# A nanobody against a plasmid stabilization system protein

An isoleucine near the target's amino terminus lay where all three binding loops of the starting nanobody met. The target was a plasmid stabilization system protein from the Patescibacteria group, or possibly one domain of it. All structures and outcomes described here came from a predictive model, and no binding was measured in the laboratory.

Target sequence: MIIRSHRNFKKQFDKLTKSQKNKFKERSNIFLQDEFYPTLNNHALKGEYEGCRSINIGGDLRAIYKKSSEEILFIAIGSHSSLYG

Starting nanobody: QVQLVESGGGLVQAGGSLRLSCAASGFTVSEVVMAWYRQAPGKQRELVAAIYFTGDTIYADFVKGRFTISRGNAKNTVYLQMNSLSVEDTAVYYCATITLPSSRNGLGYWGQGTQVTVSS

Residues are numbered sequentially along each chain, without an antibody numbering scheme. The isoleucine, target Ile3, belonged to a strand that made backbone hydrogen bonds with the binder's CDR1 loop. CDR2 reached across the neighboring helices, while CDR3 spanned the amino terminus and the region around target Leu32. Each variant was made by mutating the template, meaning the best binder design up to that point.

## The helical face and the CDR3 contacts

Y52F+D56F, in CDR2, was superior to the starting design by the score and became the template. Binder Phe52 met target Ser28 and Leu32, as the tyrosine had. Binder Asp56 had touched only target Lys25, whereas Phe56 also reached Phe13, Lys21 and Phe24. A ring plausibly suited this patch of aromatic groups and lysine methylenes, although the pair did not separate the effects of its two mutations.

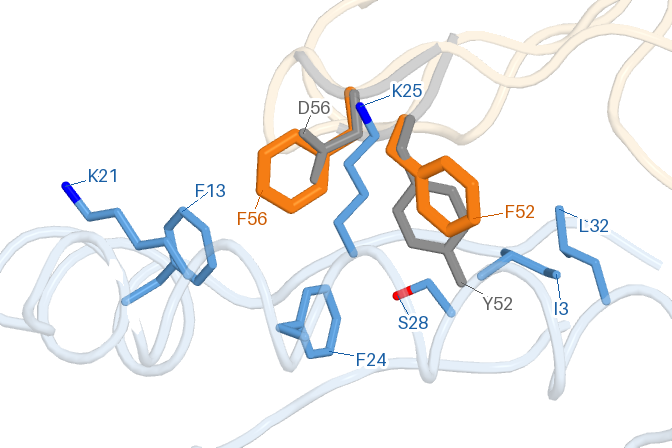
Y52F+D56F near target Phe13, Phe24, Lys25 and Leu32, with old side chains gray, new ones orange and target residues blue. The close-ups each come from a single predicted structure, whose polar contacts are dashed; only those that persist from model to model count as bonds in the text.

The CDR3 mutations L100D+P101L+S103T were predicted to be very harmful. In the template, binder Leu100 lay against target Ile3 and Leu32, Pro101 met target Gln33, and Ser103 grazed target Met1. The variant could not be placed reliably on the target. A charge among nonpolar side chains was one likely cost, but losing the proline might also have altered the loop.

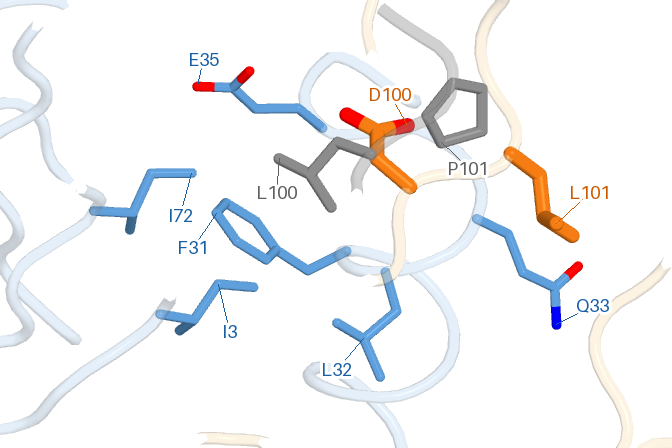
L100D+P101L beside target Ile3, Leu32 and Gln33.

I98A, also in CDR3, was predicted to be helpful and was carried forward. Binder Ile98 had rested against target Ile3 and Leu32, while Ala98 only brushed target Met1, Ile2 and Ile3. Reduced contact did not explain the gain, though the smaller side chain may have relieved crowding.

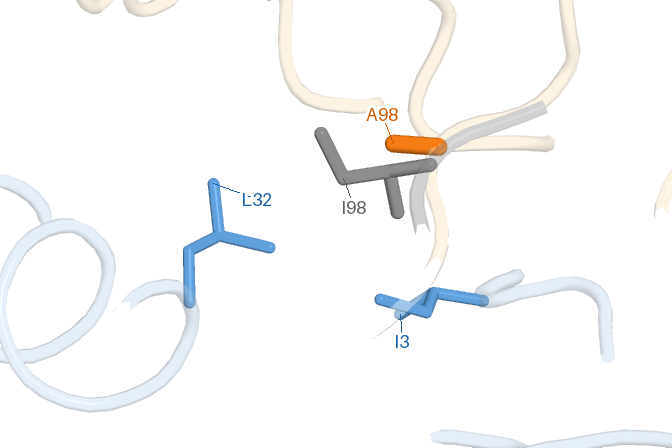
I98A beside target Ile3 and Leu32.

With V32Y+I58Y+L107P, one mutation in each loop, the design was superior by the score, and all three entered the template. Binder Tyr58 kept the isoleucine's contact with target Asn29 and extended to Leu32. Binder Tyr32 met target Ile2 and Arg4 as valine had, and Pro107 preserved a backbone hydrogen bond with target Met1, although binder Ser103 lost its contact there. Wider coverage of the helix was a possible cause, but this variant alone could not assign credit.

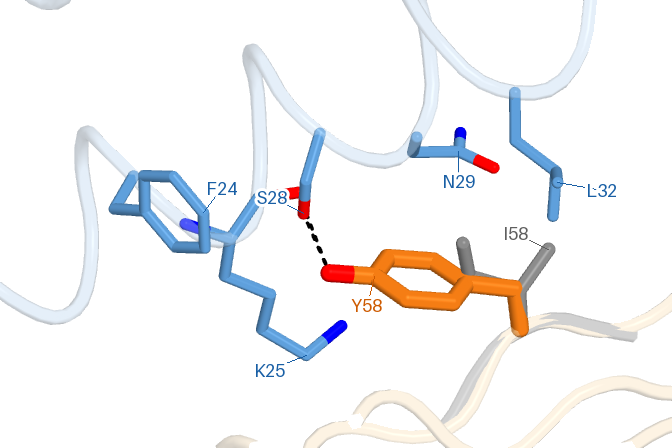
I58Y near target Ser28, Asn29 and Leu32.

F52L+T99Q+P101A was predicted to be harmless but about level with the template, so it was not adopted. Binder Phe52 had packed against target Ser28, and Thr99 against target Met1; their replacements made only glancing contacts. Binder Ala101 still met target Gln33 and added a backbone hydrogen bond with Leu32, plausibly through the amide hydrogen that proline lacks. Binder Tyr58 also gained a hydrogen bond to the backbone of target Asn29. These bonds may have offset the looser packing.

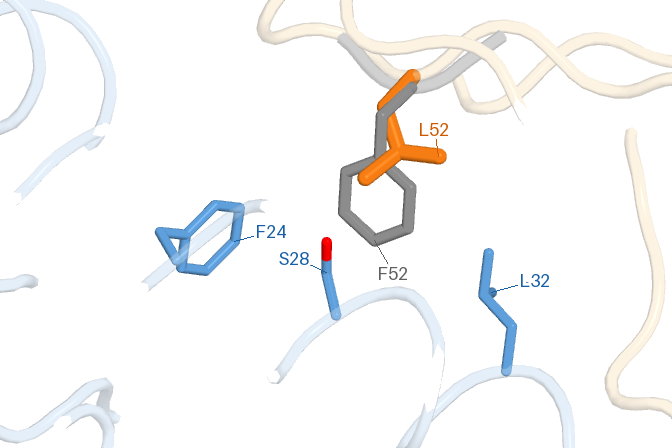
F52L among target Phe24, Ser28 and Leu32.

## CDR2 and its neighbors

By the score, F53I+P101L was far inferior to the template. Binder Phe53 had sat among target Arg4, Ser5, Phe9 and Phe74, with Pro101 against target Gln33, but the variant gave no dependable complex. A branched isoleucine might have fitted poorly where a flat ring met other rings. However, P101L had now appeared in two poor variants and could equally have been responsible.

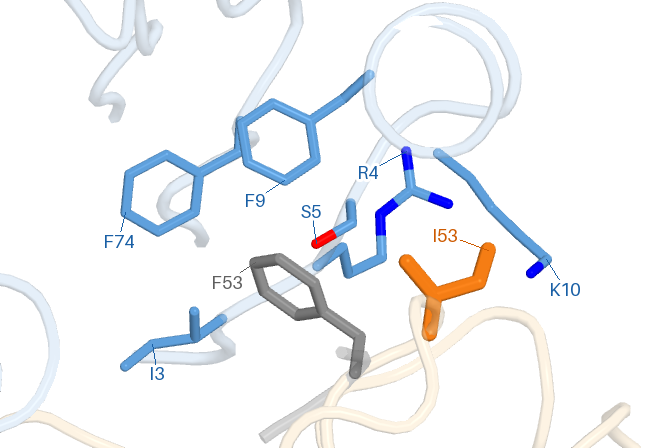
F53I among target Arg4, Ser5, Phe9 and Phe74.

The reversion Y58I was predicted to be harmful, and tyrosine stayed. Binder Ile58 retained the contact with target Asn29 but no longer reached Leu32. This single mutation showed that the tyrosine contributed in its own right, probably by spanning adjacent turns of the helix.

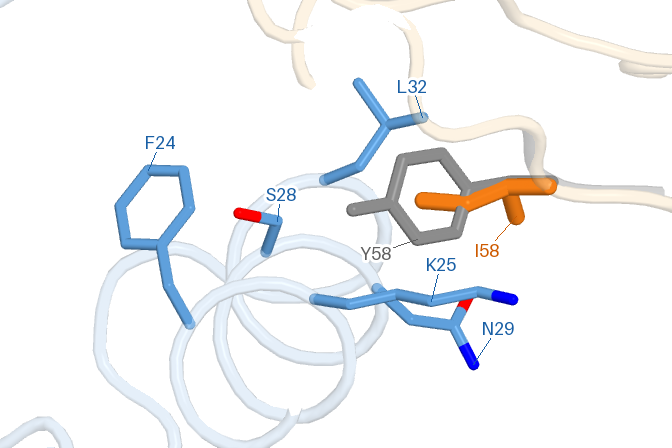
Y58I beside target Asn29 and Leu32.

F56L gave a variant far inferior by the score. Binder Leu56 still touched target Phe24 and Lys25 but lost the phenylalanine's contacts with target Phe13 and Lys21. Since both side chains are hydrophobic, the ring's reach and flat shape appeared to matter beyond nonpolar character alone.

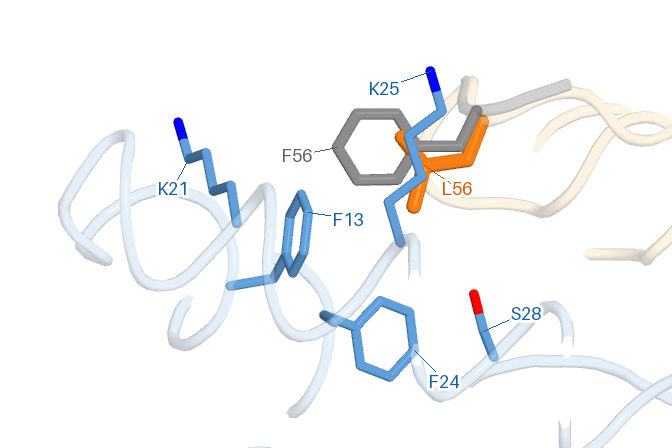
F56L facing target Phe13, Lys21, Phe24 and Lys25.

Together, Y58T+A98S+G108D were predicted to be harmful. Binder Thr58 only skimmed target Asn29 and gave up Leu32. Binder Ser98 and Asp108 remained at the fringe of the target's amino terminus, like their predecessors, while Thr97 lost its packing against target Ile2. The result agreed with the earlier cost of shortening residue 58, although the other mutations may have contributed.

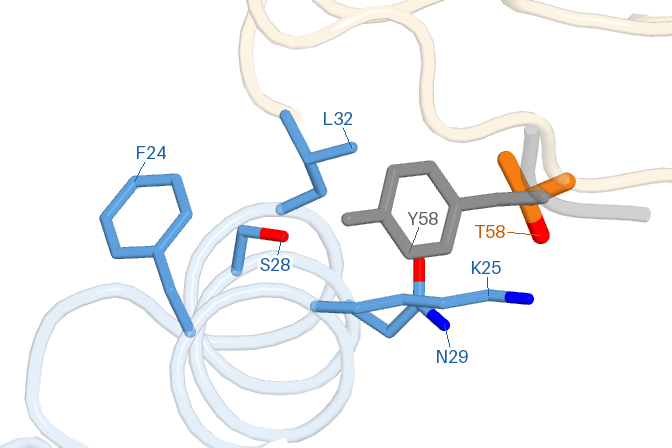
Y58T near target Asn29 and Leu32.

The variant F56W+Y58N+A98K was greatly inferior by the score. Its placement was too uncertain to assign contacts. It replaced both the binder ring beside target Phe13 and the ring beside target Leu32, and put a long, charged lysine where alanine had been preferred to isoleucine. Any of these changes could have disturbed the fit.

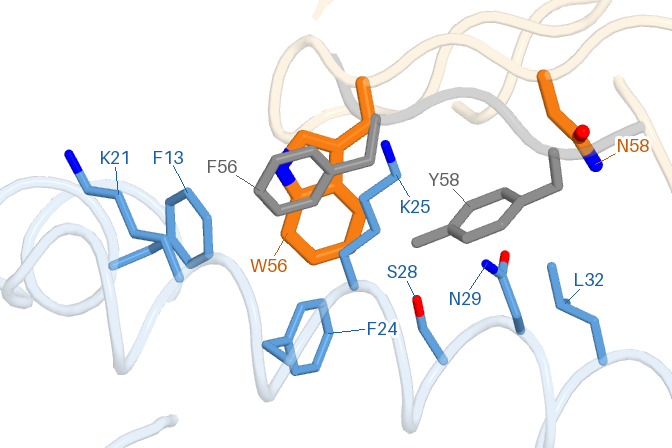
F56W+Y58N near target Phe13, Lys25, Asn29 and Leu32.

F53Y+T54M+Y58D, entirely within CDR2, was predicted to be severely harmful. In the template, binder Phe53 had adjoined target Phe9 and Phe74, Thr54 had met target Phe13 and Phe24, and Tyr58 had covered target Asn29 and Leu32. No trustworthy arrangement emerged for the variant. An added hydroxyl, a longer side chain and a new charge were all possible burdens on this largely nonpolar surface.

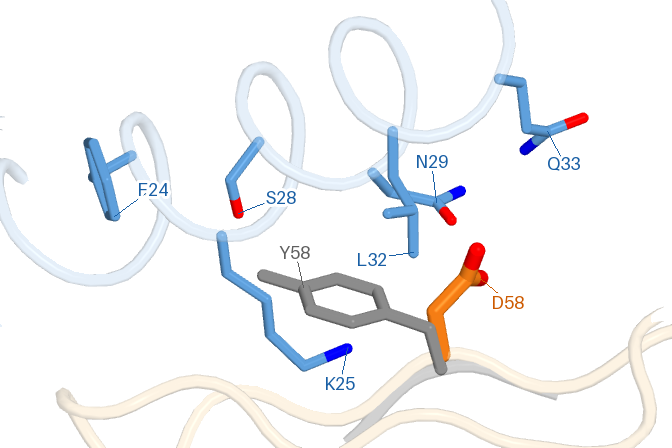
Y58D near target Asn29, Leu32 and Gln33, with the variant laid onto the template's pose.

Combining V33W+F56W+T57D left the design far inferior by the score. Binder Val33 had packed against target Ile3 and hydrogen-bonded to its backbone, Phe56 had covered the patch around target Phe24, and Thr57 had grazed target Lys25. The variant's binding mode was unresolved. Tryptophan at 33 might have crowded the paired backbones, but F56W, shared with another poor variant, was also suspect.

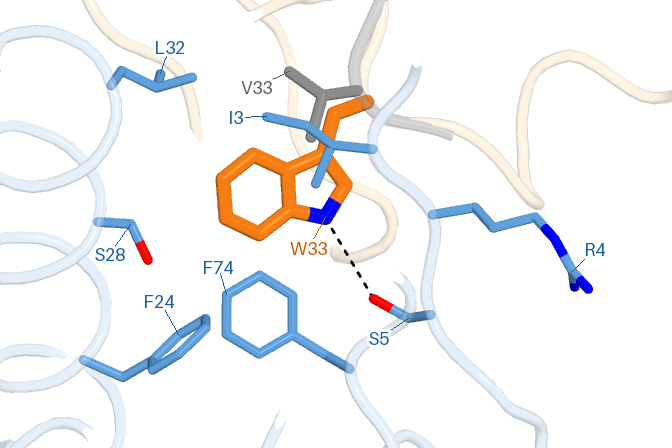
V33W near target Ile3, Arg4 and Ser5.

For T57W+T99I, the predicted effect was strongly harmful. Binder Trp57 leaned on target Lys25, which threonine had scarcely reached, while Ile99 kept only a trace of the contact between Thr99 and target Met1. These modest shifts did not account for so large a decline.

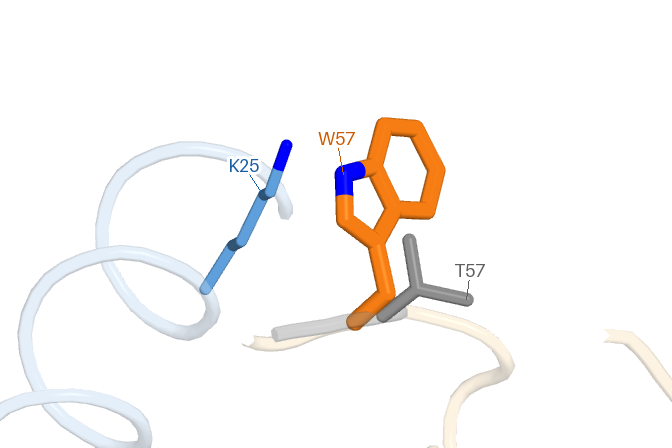
T57W beside target Lys25.

## Around the amino-terminal strand

The CDR1 reversion Y32V was superior by the score and became the template. Binder Val32 touched target Ile2 and Arg4, just as tyrosine had. Elsewhere, binder Ser103 regained its contact with target Met1, and binder Gly108 formed a backbone hydrogen bond with the same residue. The smaller side chain may have let CDR3 settle against the terminus. Tyr32 had therefore probably been a passenger when it entered with two other mutations.

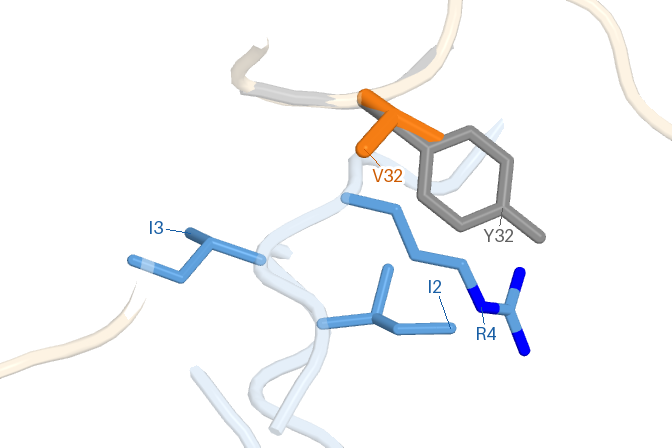
Y32V beside target Ile2, Ile3 and Arg4.

F53R+L100M+G106L was predicted to be highly harmful. Binder Phe53 had occupied the site lined by target Ile3, Phe9 and Phe74, and Leu100 had contacted target Ile3, Phe31, Leu32, Glu35 and Ile72. Binder Gly106 had made a backbone hydrogen bond with target Met1. Without a reliable model of the new complex, a buried charge, altered packing and lost glycine flexibility all remained possible causes.

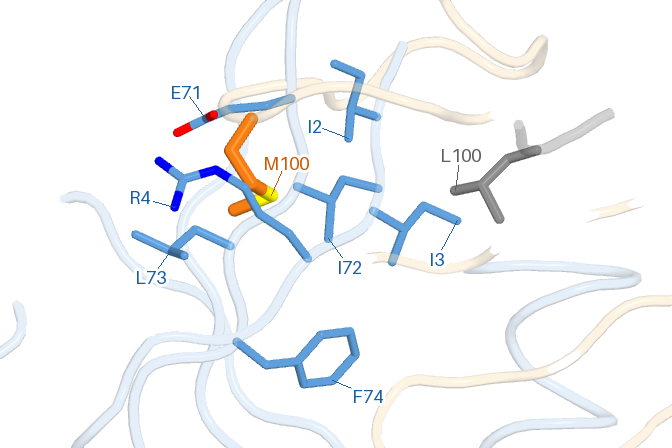
L100M near target Ile3, Ile72 and Phe74, with the variant superimposed on the template's pose.

V32F was inferior to the template by the score. Binder Phe32 kept valine's contacts with target Ile2 and Arg4, but the backbone hydrogen bond between binder Gly108 and target Met1 disappeared. That bond was absent with either aromatic residue at 32, suggesting that the difficulty lay in ring bulk more than in the tyrosine hydroxyl.

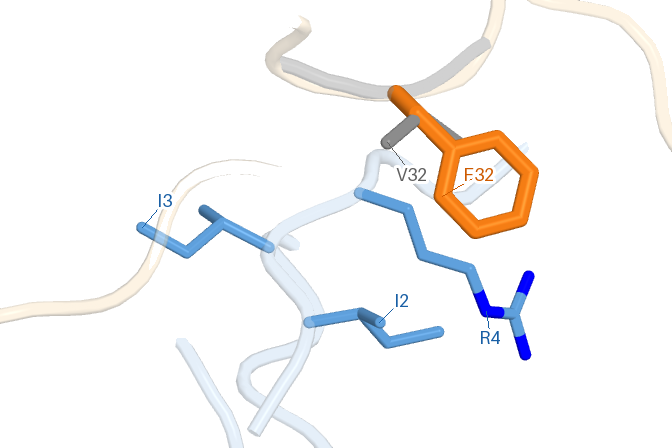
V32F beside target Ile2, Ile3 and Arg4.

## The whole interface

The best design carried Y52F+D56F+I58Y+I98A+L107P. It was far superior to the start by the score, and its interface was predicted with confidence.

Final nanobody: QVQLVESGGGLVQAGGSLRLSCAASGFTVSEVVMAWYRQAPGKQRELVAAIFFTGFTYYADFVKGRFTISRGNAKNTVYLQMNSLSVEDTAVYYCATATLPSSRNGPGYWGQGTQVTVSS

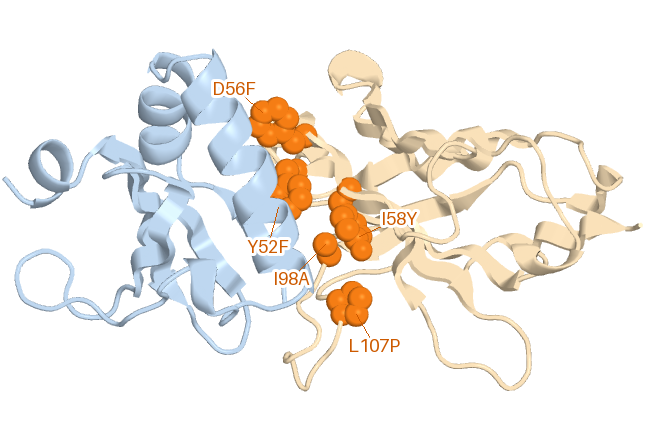
The final complex, with the target pale blue, the binder pale orange and side chains that differ from the start shown as orange spheres.

The predictions favored a binder that paired with the target's amino-terminal backbone and laid aromatic rings across its helices. Binder Glu31 and Val33 bonded to target Ser5 and Ile3, while binder Gly106 and Gly108 held target Met1. Single mutations gave the clearest preferences: phenylalanine at 56 to reach target Phe13 and Lys21, tyrosine at 58 to span target Asn29 and Leu32, a compact valine at 32 and a small alanine at 98.

Binder Phe53 and Leu100 supplied broad nonpolar packing around target Ile3 and appeared worth keeping, although they were changed only alongside other positions. The predictions argued against shorter side chains at 56 or 58, aromatic rings at 32 and bulk at 98. Less certainly, because the evidence came from combined mutations, they also disfavored charge at 53 or 100, tryptophan at 33, 56 or 57, and leucine at 101.